# Remodelling a minibinder against a Paenibacillus glyoxalase-family protein

The target was a glyoxalase/fosfomycin resistance/dioxygenase domain-containing protein from Paenibacillus: MTLQLNPFILLDGHAQQAIEFYQEVLGAKLLFKQTAGEGPQNPDAPMSEEAKARIAHSVLRVGETDFFVADLEEGLVLHPGNGINICITADNTAEAEQLYHSLQKGGHVEIELGPTYFSPAYGMVTDKFGVAFQVFTKRGR

The starting design was a 69-residue minibinder: MIRYRYEAEKLDSGMLKVTIILRDDNGVEQRYSFEGNIPPESPDELEREVARRAAGYIEIFEAWLRRRQ

Predicted structure:
């Protein structure tokens, strides 16, 4: 059995901006993107230009992990929560600090970045799109 | 019978914009596009990606054609 588990970030109209943000902040590599206007459409229900620009599908890569960003289908309601976080593992504290400060711009701090018994630099931040991250630094040898 | 062809355009970002064009026996066409990060040295990878996506788009197109009868 070869299952894969990937984060799927659902947003409500801001997925394009989130893609650009994660490219800038995380160095994410965009692998695939399709807008609603580029995919299958109902000819009996034409889309506005705003609807066409929503992201139907996208795939980004950070390190060796793929994650997805898309805009929620019309008619559905986004229910944000805090029970699932995305953990980013940094190689050193300087990297963790740069990442943490970049992610918090426009968002808010849940746990200030600092040393813990399990990491030389650990913190928790919700970004400007409402996505919760944990920044974790591996202990060096 | 639905057949497909595709066109690819290199964007300034380095991504490829790929357009898949479906056509039935009556000349009705539909187009689907996407941006993909497909290495230029891997033309077989592009062909495989297009074939995989075309299979799904053909099903959608066939369903649409049946509804319009």
């Amino acid at each position: 059995m070869t299952l894969q588990l990937n984060p799927f970030i659902l947003l409500d109209g801001h997925a394009q901006q989130a893609i650009e943000f994660y490219q800038e902040v995380l160095g994410a590599k965009l692998l695939f993107k399709q807008t609603a206007g580029e995919g299958p459409q109902n000819p009996d229900a034409p889309m506005s230009e705003e609807a066409k620009a929503r992201i139907a599908h996208s795939v980004l890569r950070v390190g060796e992990t793929d994650f997805f960003v898309a805009d929620l289908e019309e008619g559905l309601v986004l229910h944000p929560g805090n029970g699932i976080n995305i953990c980013i593992t940094a190689d050193n504290t300087a990297e963790a600090e740069q990442l943490y400060h970049s992610l918090q711009k426009g968002g808010h701090v849940e746990i200030e970045l600092g040393p813990t018994y399990f990491s030389p630099a650990y913190g928790m931040v919700t970004d400007k799109f409402g996505v919760a991250f944990q920044v974790f630094t591996k202990r060096g040898r | 019978m639905i057949r497909y062809r595709y066109e690819a355009e290199k964007l300034d970002s380095g991504m490829l914009k790929v357009t898949i064009i479906l056509r039935d026996d009556n000349g009705v066409e539909q187009r689907y596009s996407f941006e993909g990060n497909i290495p230029p040295e891997s033309p077989d990878e592009l062909e495989r990606e297009v074939a995989r996506r075309a299979a799904g788009y053909i099903e959608i197109f066939e369903a649409w054609l049946r509804r319009r009868q």

The site comprised a target strand from K29 to Q34, the helical residue E38, and a loop from G39 to P43. The binder's third strand paired with the target strand through backbone hydrogen bonds, while its helix lay against target F32 and the loop. The structures and effects on binding described here are a prediction model's presumably sensible estimates, and none was measured.

## Round 1: S33->N + F34->W

On the binder's third strand, S33 made backbone hydrogen bonds with target Q34 and E38, and F34 rested against target F32 and Q34. The variant ranked far lower than the start and could not be placed reliably. Tryptophan may have been too bulky, though either mutation could have been responsible.

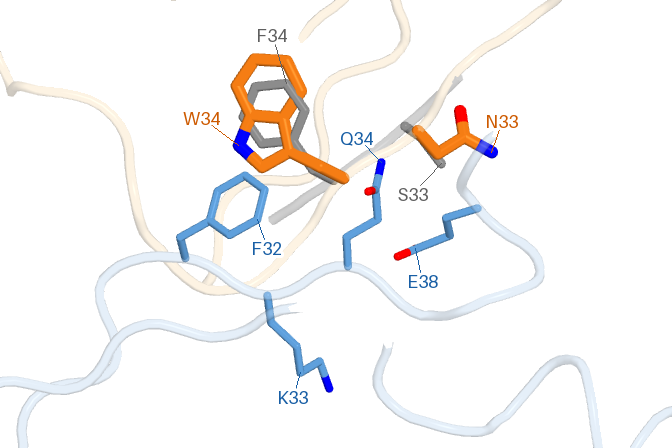
S33->N + F34->W overlaid on the earlier pose near target F32, K33, Q34 and E38, with old side chains gray, new ones orange and target residues blue. Each close-up shows one of several predicted models, with close polar atoms joined by dashes; the text goes by what most predictions agree on, which may be fewer bonds.

## Round 2: G36->V + I60->Y

Binder G36, on the third strand, only grazed target L31 and F32, while I60 on the helix met target P40. This pair was predicted to improve binding and became the best design so far. V36 now contacted target F32, and Y60 took over at P40, although binder Y57 lost its contact with that proline. Valine plausibly helped by adding nonpolar surface and favoring a strand conformation, but it was not tested alone.

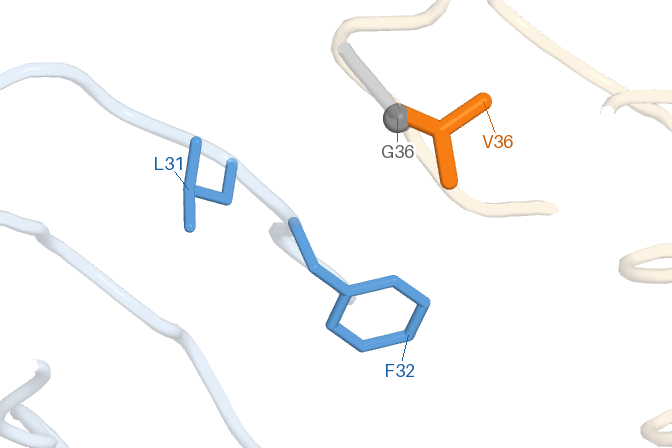
G36->V beside target L31 and F32.

## Round 3: Y32->H + N37->D

Also on the third strand, binder Y32 lay against target G39 and P40. Binder N37 touched target L31 and hydrogen-bonded to the backbones of L30 and L31. The result ranked far below the best design so far. No dependable pose emerged, so there were no contacts to explain why.

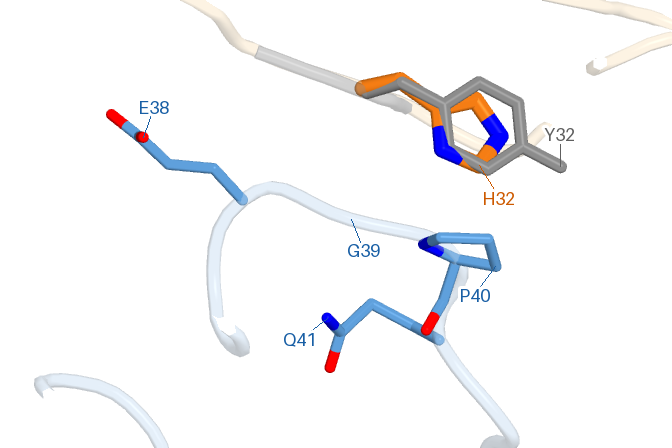
Y32->H overlaid on the earlier pose near target E38, G39, P40 and Q41.

## Round 4: Y32->F + N37->S

The same binder residues, facing the target loop and L30 and L31 respectively, received different replacements. The ranking was essentially unchanged, and the pair was not adopted. Binder F32 preserved the loop contacts, while S37 held target L31 but lost the bond to L30. Both that bond and the tyrosine hydroxyl appeared dispensable.

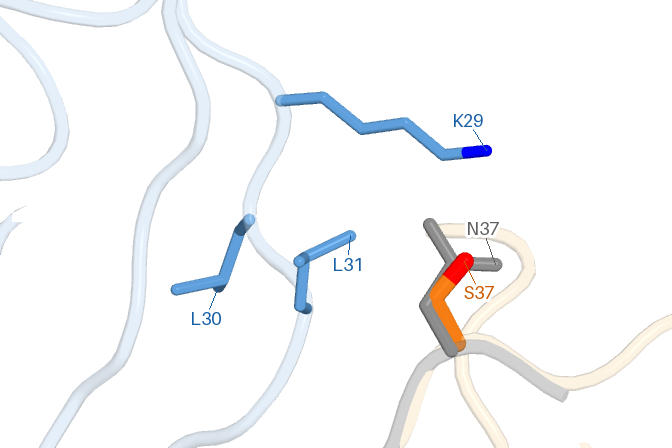
N37->S beside target K29, L30 and L31.

## Round 5: L22->A + E49->F

Binder L22, on the second strand, had no consistent target contact, and E49 on the helix merely brushed target F32. The variant ranked higher, and both mutations were carried forward. F49 settled against target F32, while A22 stayed out of the interface. Binder Y57 regained target P40, and binder Y32 lost target G39. An aromatic ring probably suited the target's phenylalanine better than a carboxylate had, though A22 may have contributed indirectly.

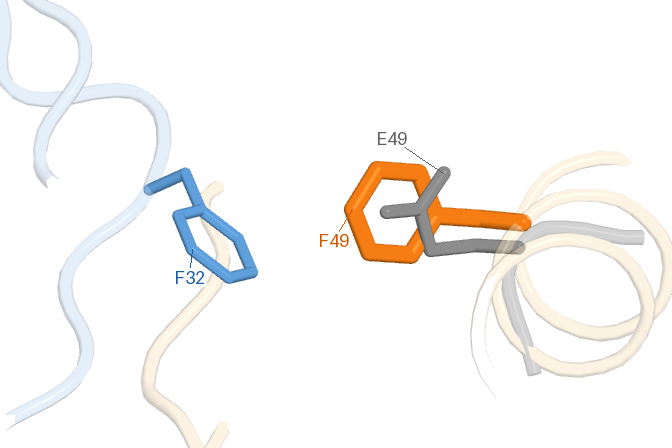
E49->F beside target F32.

## Round 6: A8->L + Y57->M

Binder A8, on the first strand, lay outside the interface, whereas Y57 on the helix hydrogen-bonded to target Q34 and touched P40. The mutations were predicted to impair binding severely. Neither new residue engaged the target consistently, although binder Y32 picked up target Q34 and G39. Losing the tyrosine's interactions was a likely cause, but L8 might also have disturbed the fold.

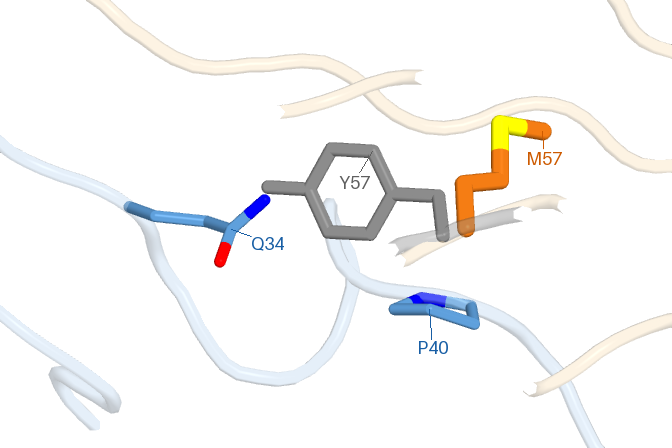
Y57->M beside target Q34 and P40.

## Round 7: M15->S + F34->V

Binder M15, on the second strand, leaned on target L30, and binder F34 on target F32 and Q34. A much lower ranking followed. S15 scarcely reached L30, V34 retained only F32, and binder N37 lost its bond to the L30 backbone. The smaller side chains presumably left the interface underfilled.

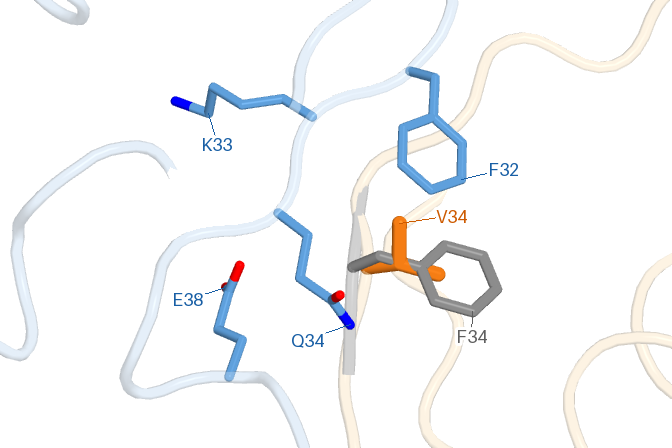
F34->V near target F32, K33, Q34 and E38.

## Round 8: Y32->K + S33->K

Binder Y32 touched target P40, while S33 lay against target E38 and made its backbone bonds to Q34 and E38. With two lysines, the design ranked far lower. Yet those contacts survived, and binder K32 added target G39, so the contacts did not account for the drop.

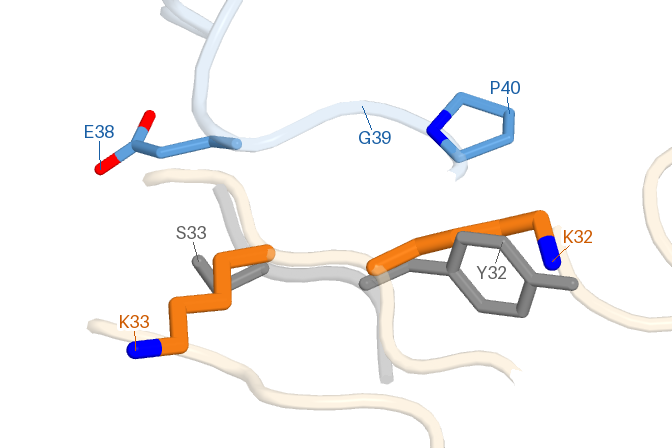
Y32->K + S33->K beside target E38, G39 and P40.

## Round 9: S33->A + F49->P

Binder S33 bonded to target Q34 and E38, and F49 covered target F32. These substitutions were predicted to impair binding. A33 retained the serine's contacts, but P49 no longer engaged the target. Proline seemed the likelier culprit, since it removed an aromatic contact and tends to disrupt helices.

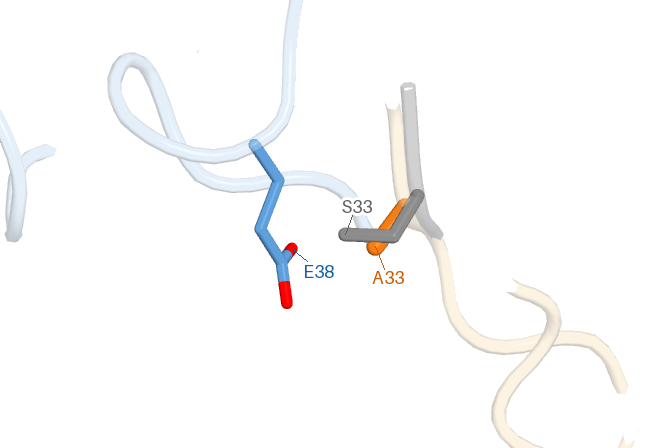
S33->A beside target E38.

## Round 10: F49->E + Y57->F

On the binder helix, F49 met target F32, and Y57 met target Q34 and P40. This combination ranked far lower. E49 made no lasting contact, and F57 kept P40 but lacked the hydroxyl to bond with Q34. Both losses probably mattered, despite new contacts from binder Y32 to target Q34 and G39.

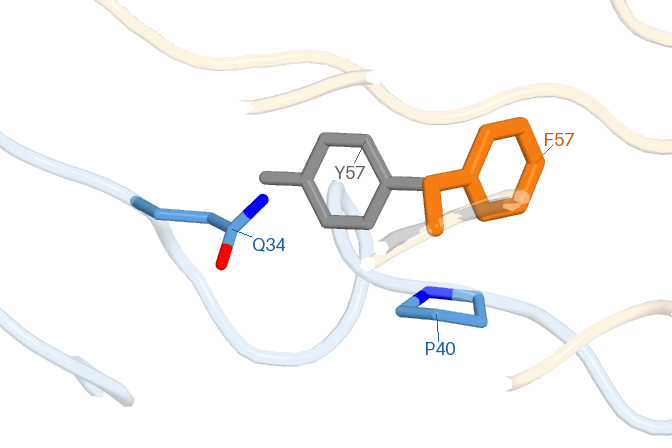
Y57->F beside target Q34 and P40.

## Round 11: F34->Y + E35->V

Binder F34 sat against target F32 and Q34, while E35 formed both a backbone hydrogen bond and a salt bridge with target K33. The pair was predicted to impair binding greatly, and its placement on the target was uncertain. Valine could not form the salt bridge, and the added hydroxyl may have fitted poorly, but neither effect was isolated.

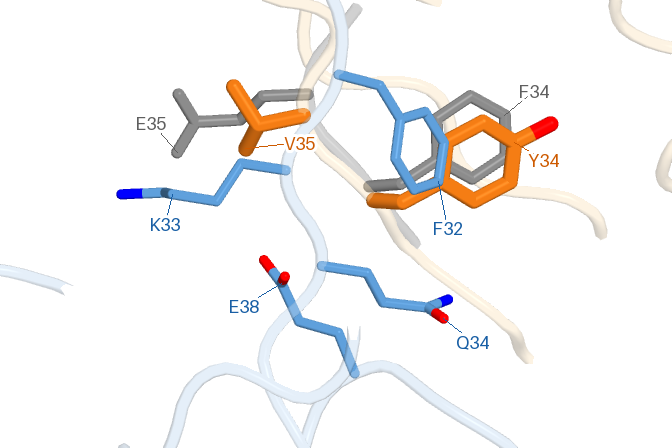
F34->Y + E35->V overlaid on the earlier pose near target F32, K33, Q34 and E38.

## Round 12: R53->Y + Y57->L

From the binder helix, R53 rested on target F32, and Y57 bridged target Q34 and P40. The variant ranked lower. Y53 and L57 maintained the packing, but the bond to Q34 disappeared. That loss may have outweighed new hydrogen bonds from binder Q30 to the target Q41 backbone and from binder W64 to target N42.

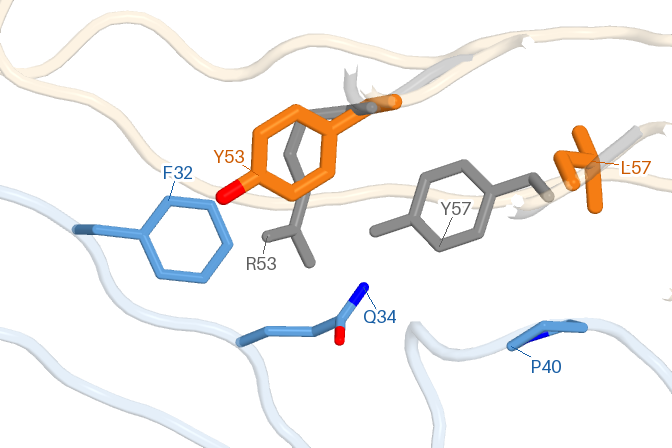
R53->Y + Y57->L beside target F32, Q34 and P40.

## Round 13: S33->V + Y57->F

Binder S33 and Y57 both bonded to target Q34, and touched target E38 and P40 respectively. Replacing them sent the design far lower in the ranking. V33 kept the serine's contacts, F57 held only P40, and binder K17 lost its salt bridge to target E38. The missing polar interactions plausibly cost more than binder Q30 and Y32 gained in new contacts.

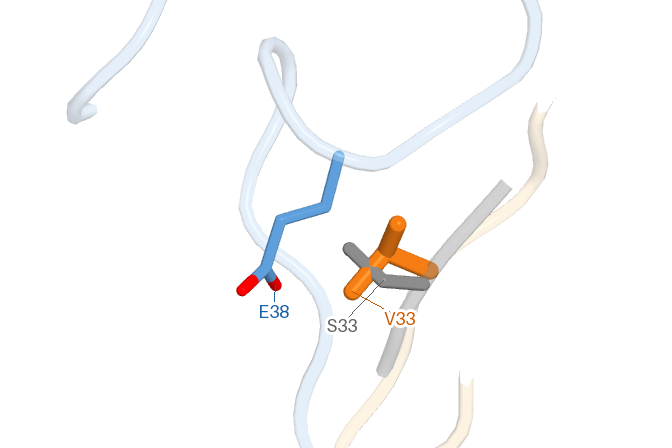
S33->V beside target E38.

## Round 14: N37->W + R53->L

Binder N37 engaged target L30 and L31, and R53 lay on target F32. Together the mutations were predicted to improve binding, giving a new best design so far. W37 gave up the L30 bond, kept the backbone pairing with L31, and spread across target K29 and L31. L53 stayed on target F32. Binder M15 gained target L31, while S33 stopped packing against target E38. Broader nonpolar coverage of the target strand probably helped, though neither mutation could be credited alone.

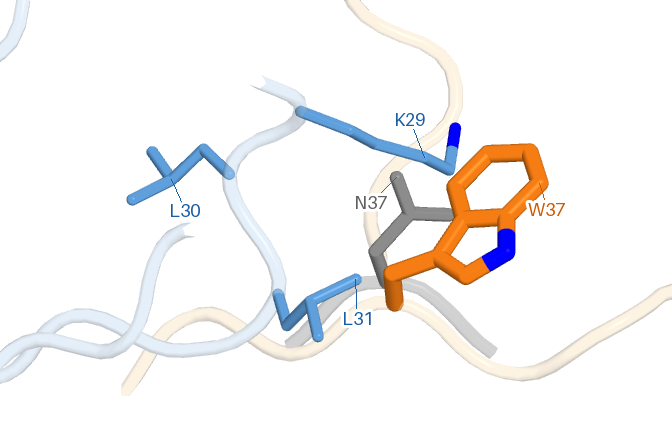
N37->W beside target K29, L30 and L31.

## Round 15: M15->L + W37->D

Binder M15 touched target L30 and L31, and W37 covered target K29 and L31. This variant ranked lower. L15 reached only L30, while D37 retained L31 and formed a salt bridge with K29. Binder E35 also came close to the like-charged target E38. The new ion pair apparently did not offset the reduced packing and possible repulsion.

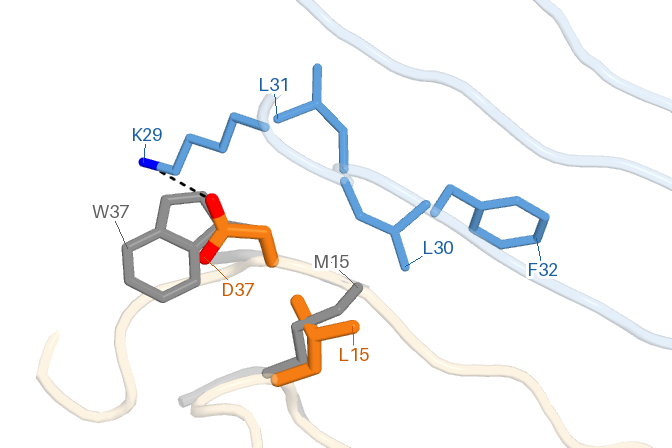
M15->L + W37->D near target K29, L30, L31 and F32.

## Round 16: Y32->I + L53->W

Binder Y32 contacted target P40, and L53 contacted target F32. The change was predicted to impair binding. Both contacts persisted and I32 added target G39, but binder Y57 lost its bond to target Q34, and binder E35 approached target E38. These indirect changes may explain the decline.

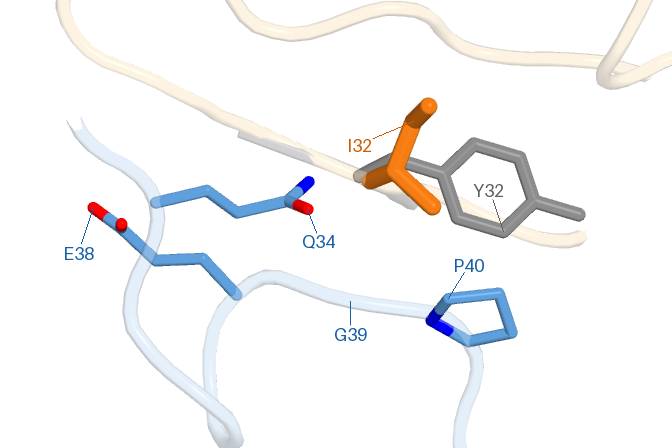
Y32->I near target Q34, E38, G39 and P40.

## The final design and what the target wants

The best design overall came from round 14: MIRYRYEAEKLDSGMLKVTIIARDDNGVEQRYSFEVWIPPESPDELERFVARLAAGYIEYFEAWLRRRQ

It carried L22->A + G36->V + N37->W + E49->F + R53->L + I60->Y, ranked far higher than the start, and had a confidently predicted interface.

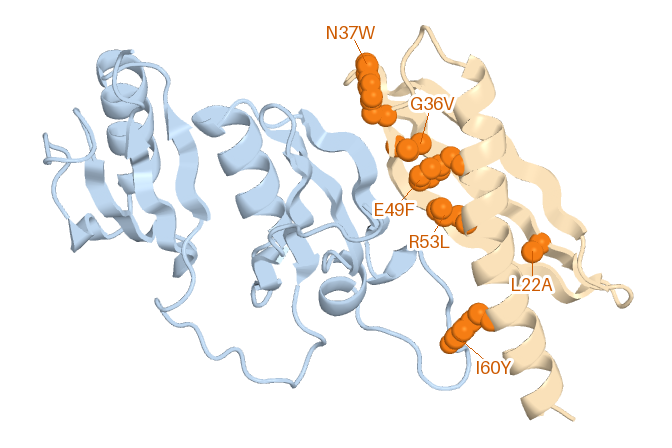
The final complex, with the target pale blue, the binder pale orange and side chains that differ from the start as orange spheres.

The predictions favor a binder strand paired to the target backbone through positions 33, 35 and 37, surrounded by nonpolar side chains. In the best design, binder F34, V36, F49 and L53 enclosed target F32, while binder M15 and W37 covered target K29 to L31. Aromatics suited the loop, with binder Y32, Y57 and Y60 on target P40 and binder W64 on target P43. Phenylalanine also appeared acceptable at binder position 32.

The favored polar features are binder Y57, bonded to target Q34, and salt bridges from binder K17 to target E38 and from binder E35 to target K33. The predictions argue against replacing binder S33, F34 or Y57, shortening M15, putting aspartate at 37, or putting proline or glutamate at 49. Because every round changed two residues, these preferences for individual positions remain inferences.